User: The target is TsaE, a tRNA threonylcarbamoyladenosine biosynthesis protein from Leptotrichiaceae: MTGIKHTKLNFNEINNIIDHIASKISENKEKSICIALIGDLGTGKTAFAKRLLKDLGVCVPVKSPTFTFLIEYTTPSIDIAHFDVYRISNEDSLYEIGYFDYIDAPGLVLIEWADLIPHSLPDNCLFFKIEHDSLDTRYISIYTMKDGEKNYVDIYNYNFN
The starting minibinder is: SNGLIVRVHFLDPDFGIVVAEVRPRPELREALVVVYQLEDGERRDPQAFRVRAAPSKAPEQIGAHAYEEYARLARAGLVNGDALVDLTLN

Predicted starting complex, target first:
């Protein structure tokens, strides 16, 4: 499989991808891992976050932190920082909330609306874009960014650095 | 004990960054919450809450409920670090 670029997937296929990502994060919990979620309301970002965090040991209900900007989960296995930058889109304000300390720390940083802070994302951030298609399907793109250009990844052969 | 801690971060117009540190106890239908202001990396003016809530309530909802009461107490100068305040989230 080359790369996942604007590819129609059903929810079973999307869930298999999420479970794979969770497995790779669990194998690399000493690394700093950043995942950027991109998609409009209703496309499935919350469902992605809920499943990913459950796979990583967060066994409580999960909500997107749109109005709270950050929800941290400390588990016995891994630390997770769930950001929503919609309301804090001034990149200078990221320093004041300690954002850069989170993205350098071991564990997972999950960022919603990450395209609003393009100059503040780590070099190895993995982008997961979800676009509406139908009741049971979505268009999915998975990529990294280098010098402003997308590099679409084969997620099943991708290694977190 | 169970090891899960959830920290919900709020921007308050009067107090800046306020954090609700939630320790869920879903088997007891409650959570223990400490709310504090975060200033220059330091915790200030903590207030403890015991929040009765169904297991279906997200820690974000529980934290928000405690934060609302914290803000009222803080504006009134009534935060008490030695007290435990009981709340219910319906």
Where do they meet?

Model: The binder's first strand pairs with a target strand through backbone hydrogen bonds to Leu70, Glu72 and Thr74. Nearby, binder residues 58 to 61 rest against target Val60, Pro61, Lys63 and Ile71. All structures and binding effects here are computed, with no binder made or tested.

User: Does L4M+E60W weaken or strengthen the association?

Model: It weakens it, in the prediction. Binder Met4 keeps target Val60 but trades Tyr73 for Val58. Trp60 adds target Lys63 to its Ile71 contact, while binder Gln61 loses Lys63. The larger side chains may displace useful packing.

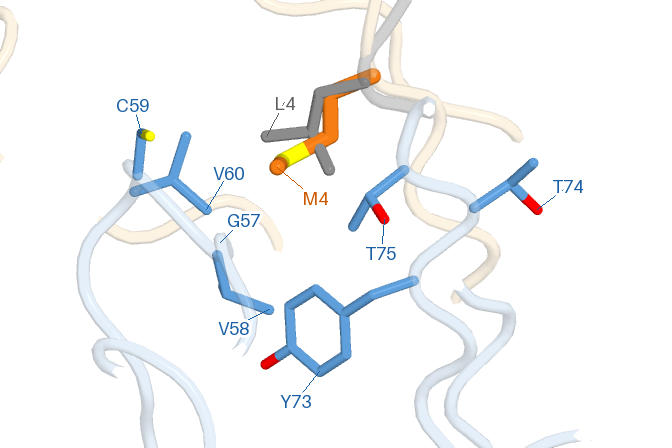
L4M near target Val58, Val60 and Tyr73, with the old side chain gray, the new one orange and target residues blue. Throughout, dashed lines are the polar contacts of just the one model drawn; only those that persist from model to model count as bonds in the text.

User: Before I order V6Y+A58E+Q61E, does it hurt binding?

Model: Yes, predicted binding suffers badly, and no reliable pose emerges. In the current lead, binder Val6 touches target Tyr73, while Ala58 and Gln61 touch target Lys63. Tyrosine may crowd the paired strands, though either glutamate could also be responsible.

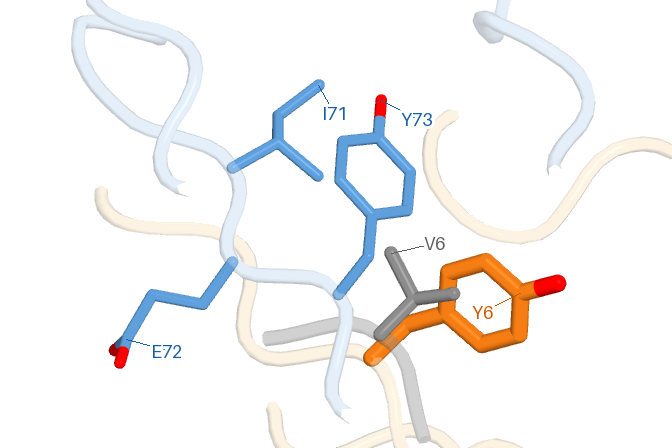
V6Y beside target Ile71, Glu72 and Tyr73.

User: Could L11R+R29Y cost the binder some grip?

Model: No, the modelled grip tightens, and this variant becomes the current lead. Binder Arg11 packs against target Phe69 as leucine did, and adds a salt bridge to target Glu96. Arginine's long stem and charged tip suit an aromatic ring beside an acid. Position 29 makes no lasting contact, so Arg11 is the likelier cause, though it isn't isolated.

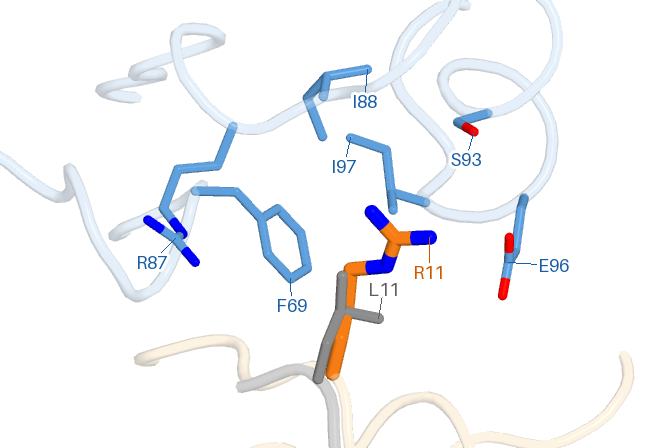
L11R near target Phe69 and Glu96.

User: Does H9M+K57S lose or gain affinity?

Model: It loses a great deal of predicted affinity. Binder Met9 retains the backbone bond to target Leu70 but cannot replace histidine's hydrogen bond to target Glu72. Binder Arg11 also leaves target Phe69. Position 57 only grazes the target either way, so I suspect the histidine's loss, which a new salt bridge from binder Arg7 to Glu72 doesn't offset.

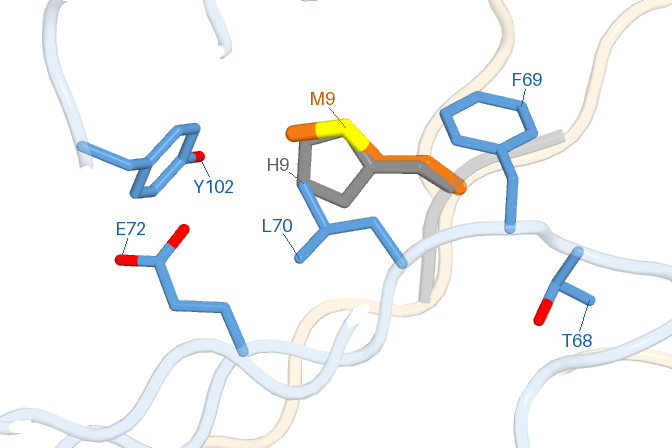
H9M beside target Phe69, Leu70 and Glu72.

User: Does A58S+Q61D compromise recognition?

Model: No, predicted recognition is about the same, so the current lead stays. Binder Ser58 touches target Pro61 and Lys63 as alanine did. Asp61 forms a salt bridge with Lys63, and binder Glu60 gains a hydrogen bond to target Thr68. Those bonds may only repay the cost of shedding water.

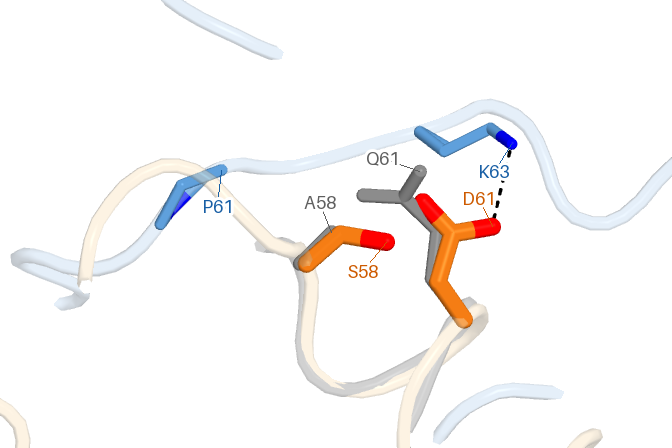
A58S+Q61D beside target Pro61 and Lys63.

User: Is the association weaker or stronger with L4F+V8N+H9Q?

Model: It is predicted to be far weaker, with no trustworthy pose. The edits alter binder Leu4 against target Val60 and Tyr73, Val8 against target Thr68 and Ile71, and His9 against target Glu72. Asparagine is polar and less suited to strands than valine, but the blame can't be divided.

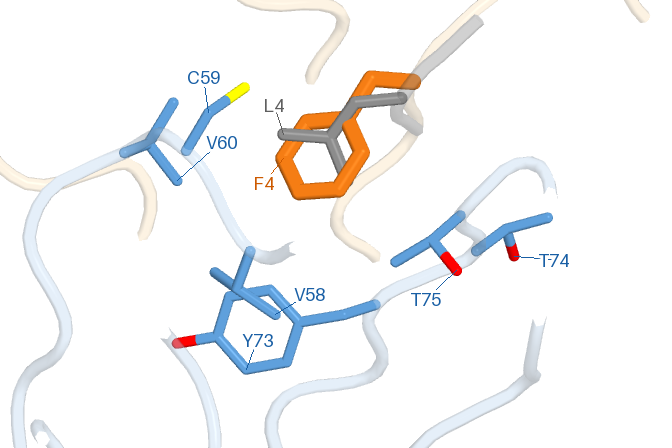
L4F near target Val60 and Tyr73.

User: Would ordering R44K+A48R+A71L mean accepting poorer binding?

Model: No, computed binding improves, making this the current lead, with L11R+R29Y retained. None of these binder positions touches the target steadily before or after, so contacts don't explain the gain. An effect on the binder's own fold is possible.

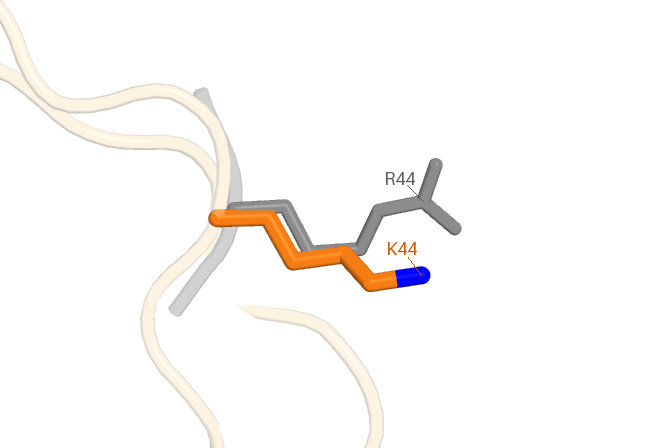
R44K, with no target residue close enough to draw.

User: Could S56M+E60R loosen the grip?

Model: Yes, the modelled grip loosens. Binder Met56 loses serine's faint touch on target Pro61. Arg60 keeps target Ile71, reaches Lys63 and hydrogen-bonds to the Ser64 backbone. As with tryptophan, a longer reach comes with no benefit, and here a positive charge beside lysine may add a penalty.

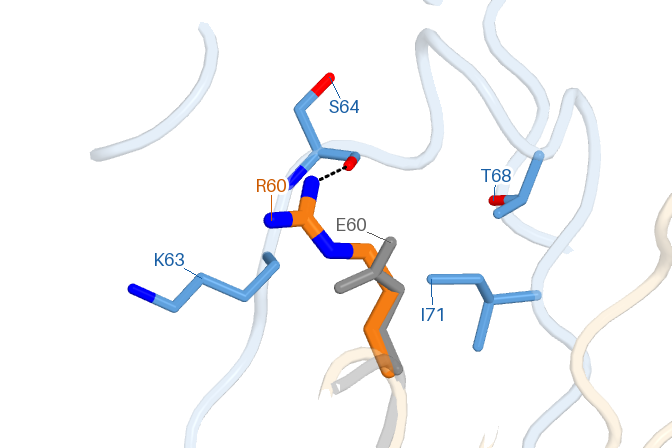
E60R near target Lys63, Ser64 and Ile71.

User: Is affinity lost or gained with V6R+P59Y?

Model: Predicted affinity falls sharply, and the binder has no dependable placement. In the current lead, binder Val6 sits against target Tyr73 and Pro59 against target Val60. Both compact side chains become bulky, perhaps overfilling those spots. This echoes the variant containing V6Y, though neither isolates position 6.

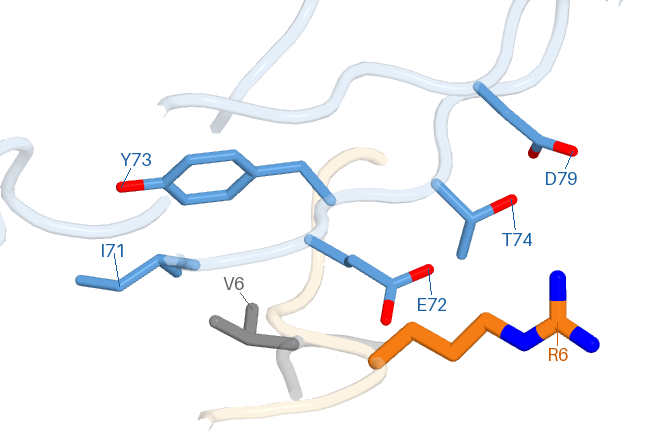
V6R near target Ile71, Glu72 and Tyr73.

User: Does N2I+K57L+E60Y impair recognition?

Model: Yes, predicted recognition is poorer. Binder position 2 still just brushes target Pro76, and Leu57 loses lysine's marginal contact with target Pro61. Tyr60 lies against target Lys63 and Ile71. Tryptophan, arginine and tyrosine all remove an acid near Lys63, which may be their shared problem, although each comes with other edits.

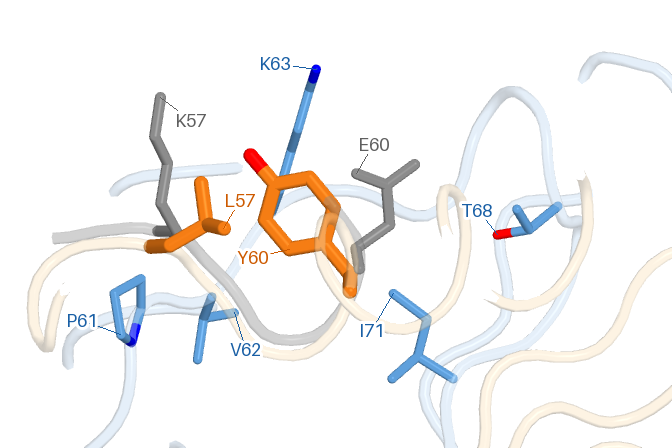
E60Y+K57L near target Pro61, Lys63 and Ile71.

User: Does L32D+A54P weaken or strengthen the association?

Model: It does neither in the model, and the edits aren't kept. Both binder positions lack steady target contact before and after, which fits their apparent tolerance.

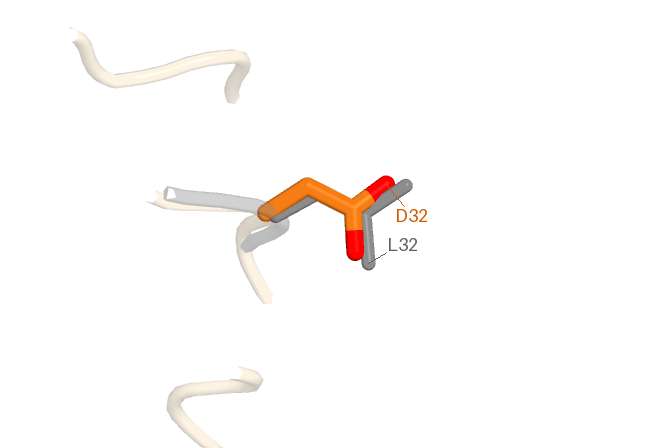
L32D, with no target residue within drawing range.

User: Before I order I17R+R72K, does binding suffer?

Model: No, it is predicted to be essentially neutral, so the current lead stands. Binder Ile17 touches target Phe69, whereas Arg17 touches target Ile97, and binder His9 loses its Phe69 contact. Binder position 72 stays off the interface. The gained and lost packing may roughly balance.

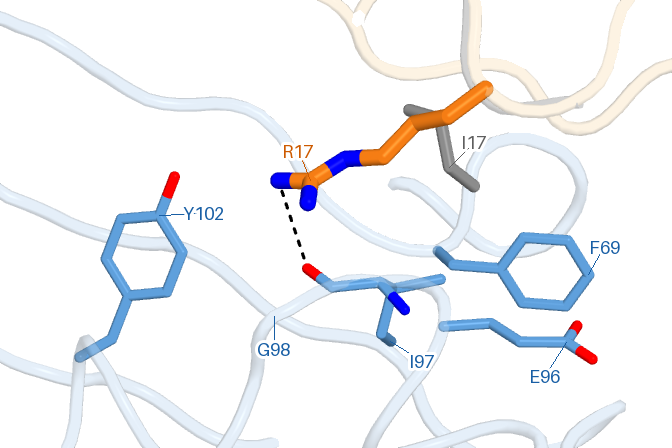
I17R near target Phe69, Glu96 and Ile97.

User: Could R11M+P55R cost some grip?

Model: Yes, the computed grip loosens greatly. Binder Met11 still touches target Phe69 and gains a backbone bond to Phe67, but the Glu96 salt bridge is gone. Arg55 loses proline's light touch on target Pro61. Other contacts shift too, with binder Leu4 and Pro24 leaving target Val60. This fits a role for Arg11's charge, though removing proline may also unsettle the loop.

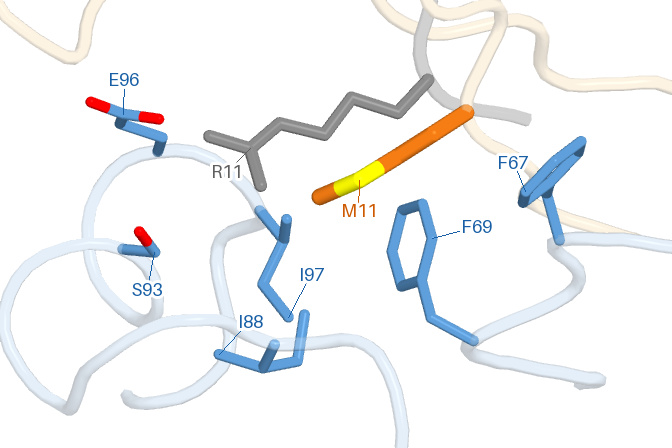
R11M near target Phe67, Phe69 and Glu96.

User: Does I5L+R7E+E60Q lose or gain affinity?

Model: It loses heavily in the prediction, leaving no credible pose. In the current lead, binder Ile5 bonds to target Thr74 through its backbone, Arg7 lies against target Glu72 and hydrogen-bonds to Thr74, and Glu60 touches target Ile71. Repulsion between the new Glu7 and Glu72 is a plausible cause, but isn't isolated.

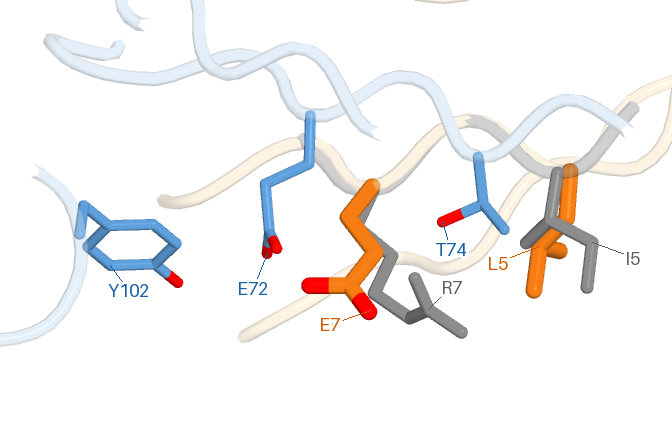
R7E+I5L, laid onto the earlier design's pose, near target Glu72 and Thr74.

User: Does V8A+P55V+A58L compromise recognition?

Model: Yes, predicted recognition is severely compromised. Binder Val8 packs against target Thr68, whereas Ala8 only skims Leu70 and Ile71. Val55 loses the faint contact with target Pro61, and Leu58 keeps alanine's partners, Pro61 and Lys63. Alanine may leave a gap at position 8, but the loop edits could contribute.

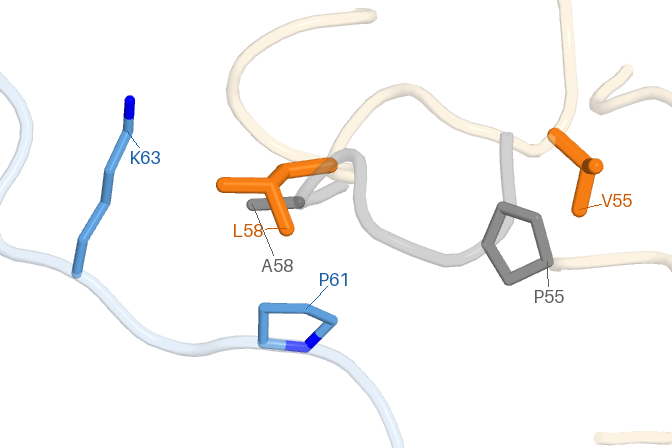
A58L+P55V beside target Pro61 and Lys63.

User: Which design is best overall?

Model: The one carrying L11R+R29Y+R44K+A48R+A71L, which is predicted to bind far better than the start, with a confidently modelled interface: SNGLIVRVHFRDPDFGIVVAEVRPRPELYEALVVVYQLEDGERKDPQRFRVRAAPSKAPEQIGAHAYEEYLRLARAGLVNGDALVDLTLN

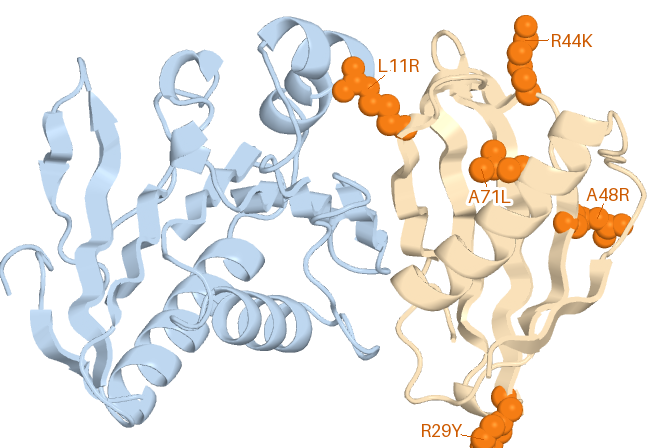
The final complex, with the target pale blue, the binder pale orange and side chains that differ from the start as orange spheres.

User: What does this target want from a binder?

Model: The predictions favor a strand that pairs with target Leu70, Glu72 and Thr74 through binder positions 9, 7 and 5. Along it, they favor aliphatic side chains: Leu4 against target Val60 and Tyr73, compact Val6 against Tyr73, and Val8 against Thr68. Binder Phe10 also touches Thr68 but is never varied. The favored polar partners are Arg7 for target Glu72 and Thr74, His9 for Glu72, and Arg11, which covers Phe69 while reaching Glu96.

In the neighboring patch, they favor a small residue at binder position 58, proline at 59 and glutamate at 60. Ser58 with Asp61 is tolerated, as is Arg17.

They argue against bulk at binder positions 6, 59 and 60, an acid at 7, shrinking or polarizing Val8, and replacing His9, Arg11 or Pro55. Every variant combines edits, so these preferences are inferences, and extra contacts alone don't ensure better predicted binding.